A single leucine, set in a helix just ahead of a glycine-containing loop, lies at the centre of this site on the Mu-like prophage FluMu N-terminal domain-containing protein from Herbaspirillum. All structures and binding outcomes here are computed, and none is measured in the lab.

Target sequence: MGLVPYTNESAKFEHLGGTTIPPGDTRMVDETLVPGYEPAADKPAGAAEGGASDDGKDEQEKLLAAITAMLALNVPDIQAKLPELSDKELDALELAESGSEGKNRTTLLQAIATEKLGRVK

Starting minibinder, 66 residues: SNNYNKKEKKMKEIIKKIILAILKIMIKFIHEILKEYPDYLSKSEKKMLKMMRKMLFKMYIMVLLQ

Predicted structure:
Amino acid sequence: MGLVPYTNESAKFEHLGGTTIPPGDTRMVDETLVPGYEPAADKPAGAAEGGASDDGKDEQEKLLAAITAMLALNVPDIQAKLPELSDKELDALELAESGSEGKNRTTLLQAIATEKLGRVK
Amino acid sequence: SNNYNKKEKKMKEIIKKIILAILKIMIKFIHEILKEYPDYLSKSEKKMLKMMRKMLFKMYIMVLLQ
């Protein structure tokens, strides 16, 4: 998925994906929104809603979903789950909390760091 | 077995660690922009940065799971 420059060559405002482009202006828009986009993408749109799975991709999506769900919990609940996480899951959770969709909660980050230190012998 | 296989495996491990570190830095940089300077960003710019951050995190997870 990529952003491409799109120039509005009409005399009217254009609306693409929540972006309003003044006449004569160029804005970065999602390439799927540009007229003439090739739908060579693999996605079958209306069929598989929770039954479909790919092997390697499924593992990634499961981990992403687990991290997202864990971030929604309160710090004490997350702390209770820390001993159950793998090293990879701890690393991913730490990054998500400190730099992605998390709230950068210091208490949680310290608890994750303490758990990681307790695993190093 | 031979030195080439051992050296190649060690180099791949180092490259993996570098890639993970770079991805982590990029993700945290986007987070800081969104957290510290939200008033200087349009709604579409915020949406783009959030999408980039999410994609980078997916790439981090993909490399991590290798």

That leucine is target Leu95. Lys24, Ile27 and Lys28 meet it from the binder's first helix, and Phe57 and Tyr60 from the second. Each mutant is made from, and compared with, the current lead, initially this starting design.

## Mutant 1

Problem: Does I27K/K47R leave predicted binding intact?

Solution: Yes, and it improves it. Binder Ile27 touches target Leu95, Gly99 and Ser100; lysine keeps the Leu95 contact and trades the others for a salt bridge to target Glu101. Binder position 47 has no steady contact before or after, so the bridge is the likelier cause, though neither change is isolated. Both carry forward.

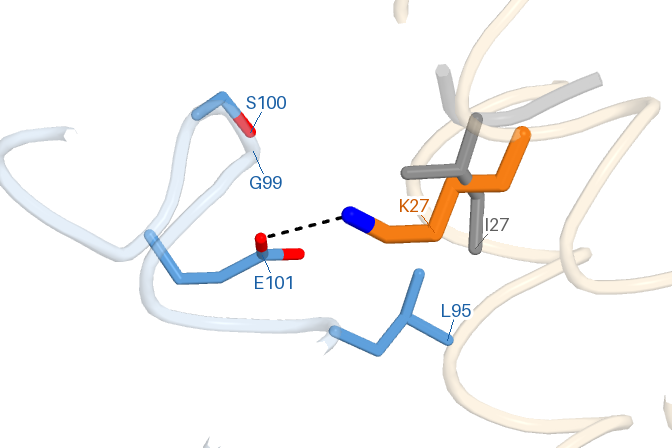
I27K beside target Leu95 and Glu101, with the old side chain gray, the new one orange and target residues blue. These views use one predicted model apiece and draw its polar contacts as dashes; the text follows the consensus of the predictions, so the two can differ.

## Mutant 2

Problem: Comment on whether N3F/K27V/H31R favours or disfavours binding.

Solution: It is predicted to favour binding. Binder His31 only rests against target Gly99 and Ser100, whereas arginine hydrogen-bonds to the backbone of target Glu97, Ser98, Ser100 and Gly102. Its long, positive side chain plausibly suits the carbonyls exposed where a helix ends. Binder Val27 gives up the salt bridge and restores isoleucine's contacts, while position 3 stays off the interface. The three changes share the credit and enter the current lead.

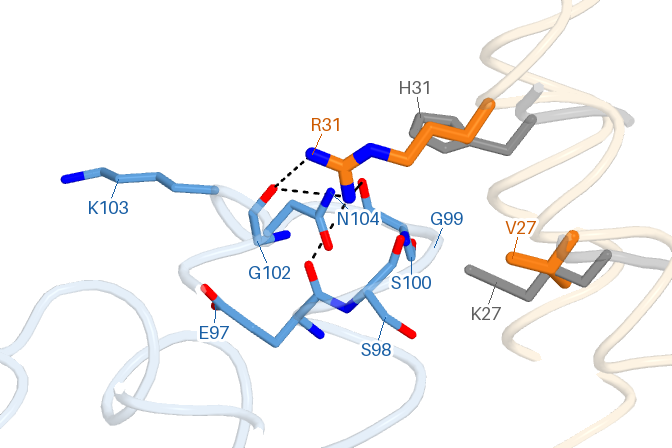
H31R and K27V beside target Glu97 through Asn104.

## Mutant 3

Problem: Would R53T/M62Y/L65K bind any differently from the current lead?

Solution: Yes, far more weakly by prediction, and it is dropped. In the current lead's second helix, Arg53 lies against target Ser100, Met62 grazes target Gln60, and Leu65 covers target Glu59, Gln60 and Leu63. Shortening the arginine or replacing the leucine with a charge may cost packing, but the mutant has no reliable pose to check.

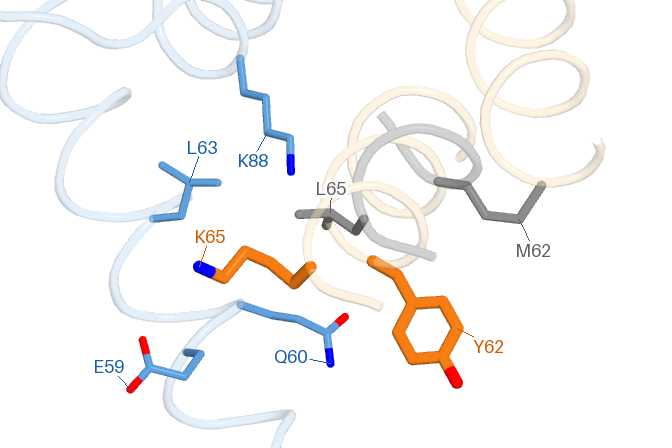
L65K and M62Y with target Glu59, Gln60, Leu63 and Lys88.

## Mutant 4

Problem: Report the expected binding outcome of K24M/K58Y.

Solution: Binding is expected to be greatly impaired, so the current lead stands. Binder Lys24 touches target Leu95, while binder Lys58 touches target Leu64 and hydrogen-bonds through its backbone to target Gln60. The mutant cannot be placed with confidence, so a poor fit for the bulky tyrosine is only a guess.

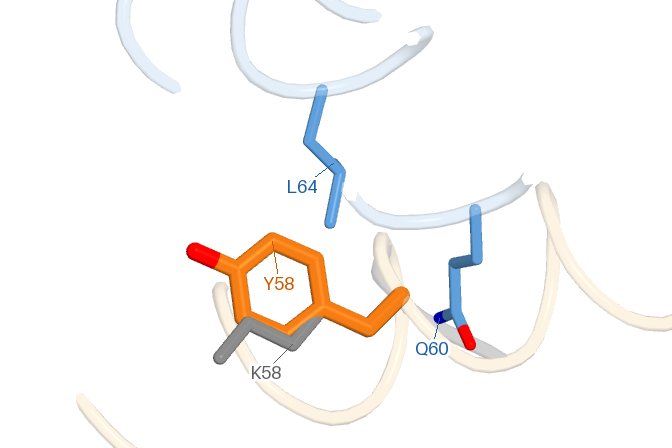
K58Y overlaid on the earlier pose, near target Gln60 and Leu64.

## Mutant 5

Problem: Does K24I/K28L/R31Y leave binding intact?

Solution: No, it severely impairs predicted binding and is discarded. Both binder lysines lie against target Leu95, where hydrophobic replacements look reasonable. Tyrosine, however, cannot reproduce the hydrogen bonds that binder Arg31 spreads along the target backbone. That loss is a plausible cause, though no dependable complex emerges to confirm it.

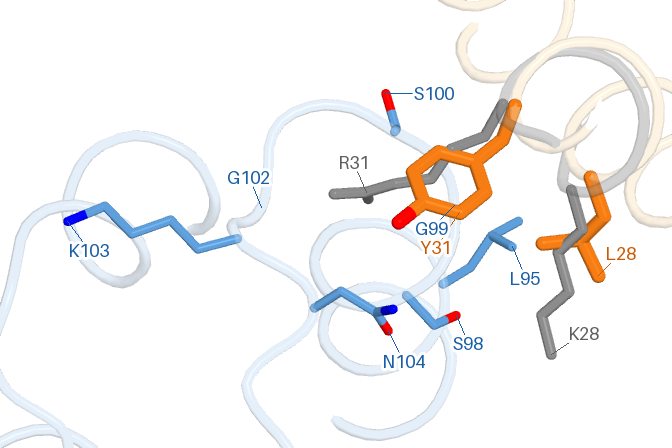
R31Y and K28L overlaid on the earlier pose, near target Leu95, Gly99 and Ser100.

## Mutant 6

Problem: Comment on whether F57H/Y60L favours or disfavours binding.

Solution: It strongly disfavours modelled binding and is not kept. Binder Phe57 nestles among target Leu64, Leu95, Ala96 and Ser100, and binder Tyr60 flanks the same Leu95. The mutant's placement is uncertain, but a polar histidine probably suits this largely nonpolar patch poorly, and leucine lacks tyrosine's broad face.

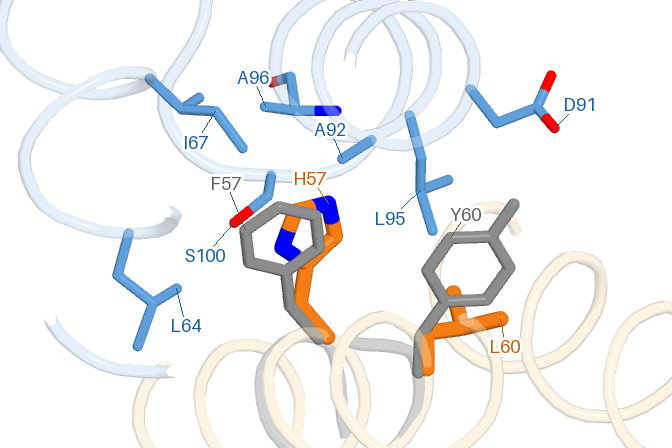
F57H and Y60L overlaid on the earlier pose, near target Leu64, Leu95 and Ala96.

## Mutant 7

Problem: Would K28V/F57L bind any differently from the current lead?

Solution: Yes, it is predicted to bind far more weakly, with no convincing pose, and is set aside. Binder Lys28 and Phe57 both touch target Leu95, and both replacements are shorter. Hydrophobic character alone seems insufficient here, although either change could be responsible.

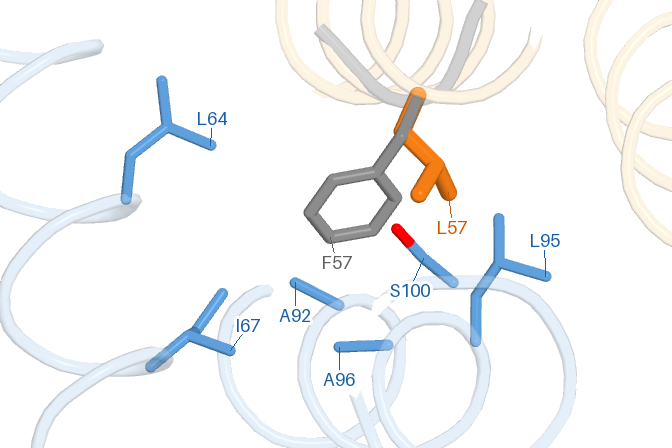
F57L overlaid on the earlier pose, among target Leu64, Ile67, Leu95 and Ala96.

## Mutant 8

Problem: Report the expected binding outcome of R53L/Y60W.

Solution: Expected binding is much poorer, and neither change is kept. Leucine may not reach target Ser100 as binder Arg53 does, and tryptophan may be too large for binder Tyr60's place beside target Leu95. Without a trustworthy structure, both explanations remain open.

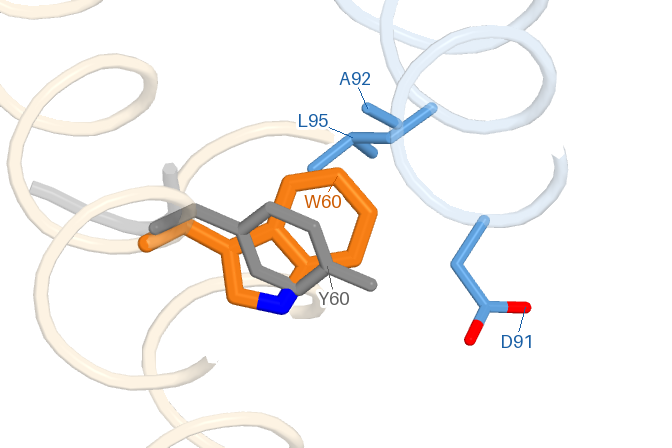
Y60W overlaid on the earlier pose, beside target Asp91, Ala92 and Leu95.

## Mutant 9

Problem: Does K6S/M51R/K58E leave binding intact?

Solution: Yes, predicted binding is essentially untouched, and the current lead stays. Binder positions 6 and 51 make no lasting contact in either form. Binder Glu58, like lysine, touches target Leu64 and hydrogen-bonds to target Gln60. That bond uses the binder's backbone, which may explain why reversing the charge is tolerated.

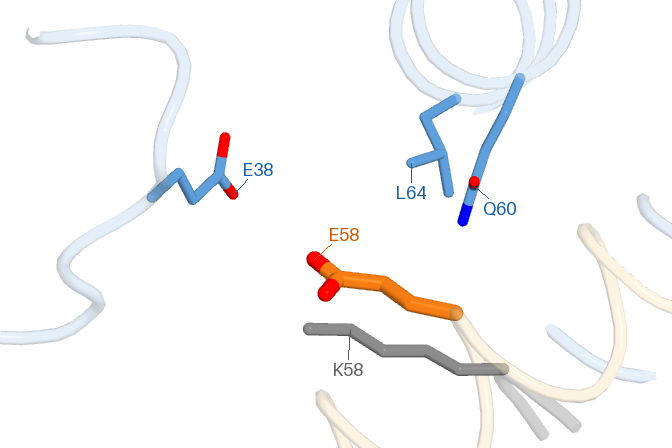
K58E with target Glu38, Gln60 and Leu64.

## Mutant 10

Problem: Comment on whether R31Q/F57L favours or disfavours binding.

Solution: It heavily disfavours computed binding, gives no settled pose, and is dropped. Glutamine lacks the charge and reach that binder Arg31 brings to the target loop, and leucine offers target Leu64 and Leu95 less surface than binder Phe57. F57L again accompanies a large loss, which is suggestive, but it again has a partner.

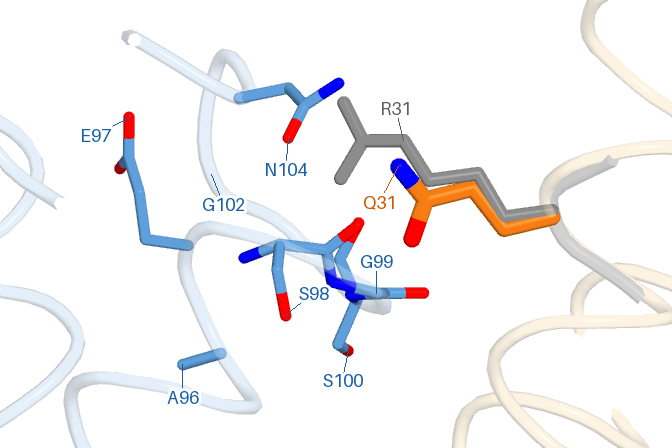
R31Q overlaid on the earlier pose, near target Glu97, Ser98, Ser100 and Gly102.

## Mutant 11

Problem: Would F57I/K58Y bind any differently from the current lead?

Solution: Yes, much more weakly in the prediction, so it goes no further. Branched isoleucine may fail to fill the space of binder Phe57 between target Leu64 and Leu95. Yet K58Y, beside target Gln60, also appears in mutant 4, and no reliable structure separates the two suspects.

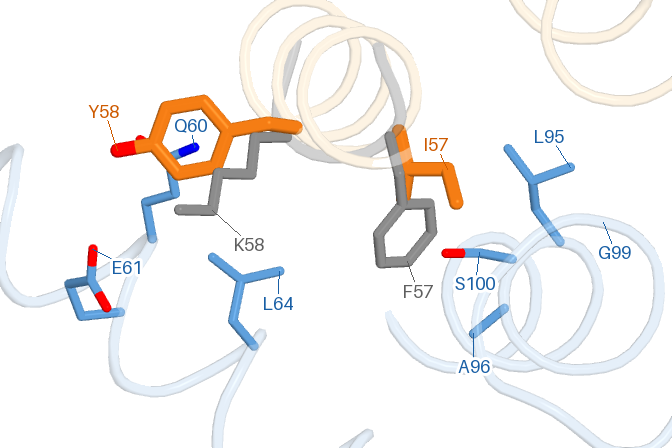
F57I and K58Y overlaid on the earlier pose, near target Gln60, Leu64 and Leu95.

## Mutant 12

Problem: Report the expected binding outcome of R31H/L64D.

Solution: Binding is expected to fall sharply, and the current lead remains. The mutant's pose is unresolved, but histidine at binder position 31 made none of arginine's backbone bonds earlier. Binder Leu64 rests on target Lys88 and Ala92, where aspartate would probably sacrifice nonpolar packing despite the nearby positive charge.

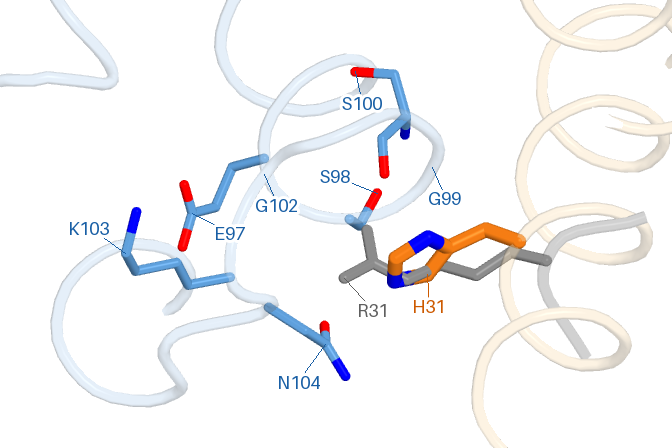
R31H beside target Glu97 through Asn104.

## Mutant 13

Problem: Does K58E/I61V leave binding intact?

Solution: Yes, and predicted binding improves. Binder Ile61 touches target Gln60, Leu63 and Ala92, whereas the smaller valine settles on target Leu63 and Leu64. Binder Glu58 keeps lysine's contacts. Since K58E looks neutral in mutant 9, valine's fit may be the reason, though that comparison includes other changes. Both changes carry forward.

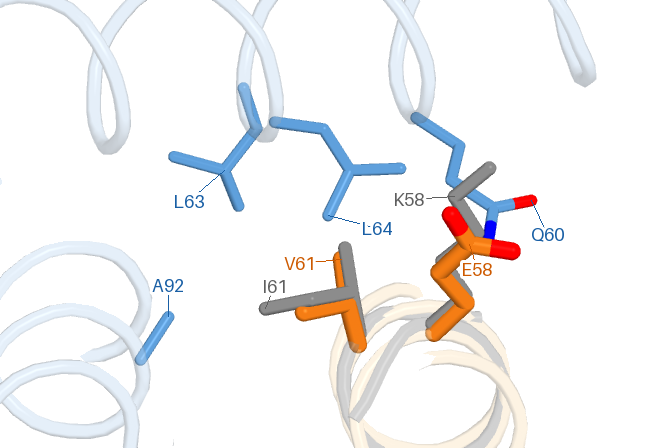
I61V and K58E near target Gln60, Leu63, Leu64 and Ala92, with the old binder overlaid on the new pose.

## Mutant 14

Problem: Comment on whether R31E/F57Y favours or disfavours binding.

Solution: It disfavours predicted binding and is not adopted. Binder Glu31 still touches target Gly99 but loses arginine's backbone bonds, as a carboxylate cannot donate hydrogen bonds to carbonyls. Binder Tyr57 keeps most of phenylalanine's packing and bonds to the backbone of target Ala92, but it and binder Val27 lose touch with target Ser100. The losses along the loop probably outweigh the new bond.

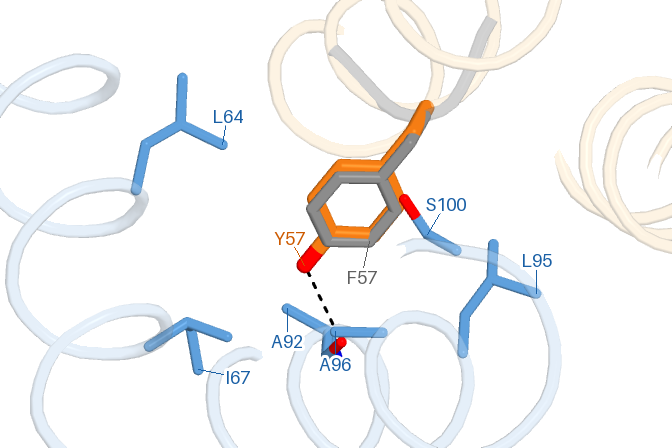
F57Y among target Leu64, Ala92, Leu95, Ala96 and Ser100.

## Mutant 15

Problem: Would K35D/K54R bind any differently from the current lead?

Solution: Yes, it is predicted to bind more strongly. Binder Lys54 only brushes target Glu101, while arginine lies against it and forms a salt bridge. Binder position 35 has no steady contact either way, so the bridge is the likelier explanation, even though binder Arg31 loses its bond to target Glu97 and its packing against Ser98. Both changes join the current lead.

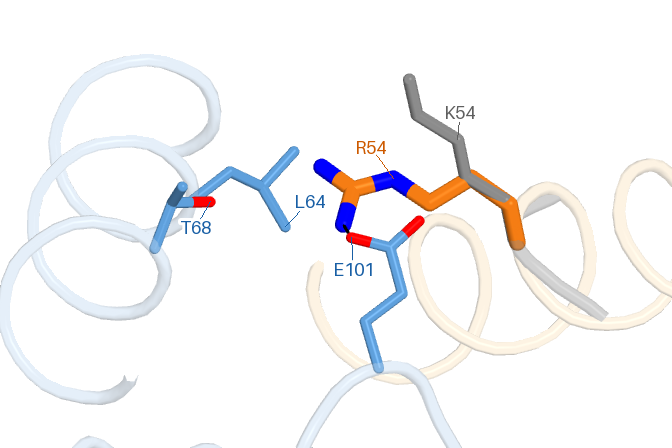
K54R with target Leu64, Thr68 and Glu101.

## Mutant 16

Problem: Report the expected binding outcome of K28L/V61I.

Solution: Expected binding is comparable, so the current lead is retained. Binder Leu28 keeps lysine's contact with target Leu95 and adds Ser98. Binder Ile61 keeps target Leu63 and exchanges target Leu64 for Gln60 and Ala92. Either both changes matter little, or their effects cancel.

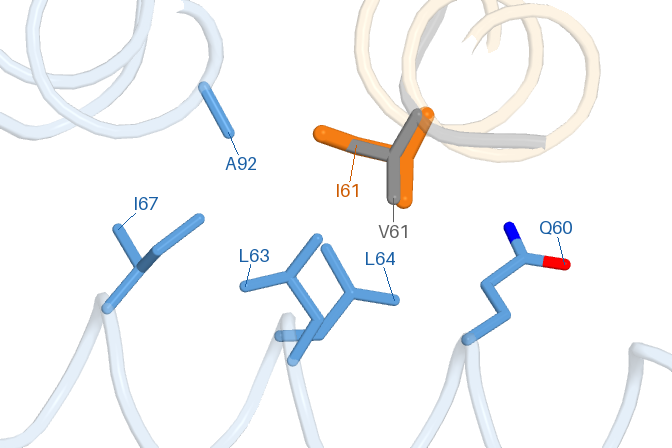
V61I with target Gln60, Leu63, Leu64 and Ala92.

## What the target wants

Mutant 15 is the best design overall, with predicted binding far better than the start and a confidently modelled interface. It carries N3F/I27V/H31R/K35D/K47R/K54R/K58E/I61V.

Final sequence: SNFYNKKEKKMKEIIKKIILAILKIMVKFIREILDEYPDYLSKSEKRMLKMMRRMLFEMYVMVLLQ

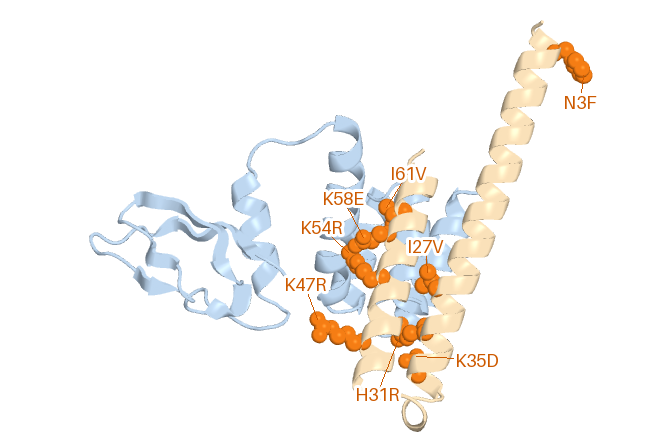
The final complex, with the target pale blue, the binder pale orange and side chains that differ from the start as orange spheres.

The predictions favour a binder that surrounds target Leu95 with Phe57, Tyr60, Val27 and the long side chains of Lys24 and Lys28, with leucine apparently tolerated at 28. Nonpolar packing continues along the binder's second helix: valine or isoleucine at 61 and leucine at 65 meet target Leu63, and binder Leu64 meets target Lys88 and Ala92.

At the target loop, they favour arginines: binder Arg31 and Arg53 for the backbone, and Arg54 for the charge of target Glu101. Binder position 58 accepts lysine or glutamate.

They argue against replacing binder Arg31, Arg53, Phe57 or Tyr60, making position 24 hydrophobic, putting tyrosine at 58, or charging 64 and 65. Each warning comes from changes made in combination, and the most often repeated concern Arg31 and Phe57.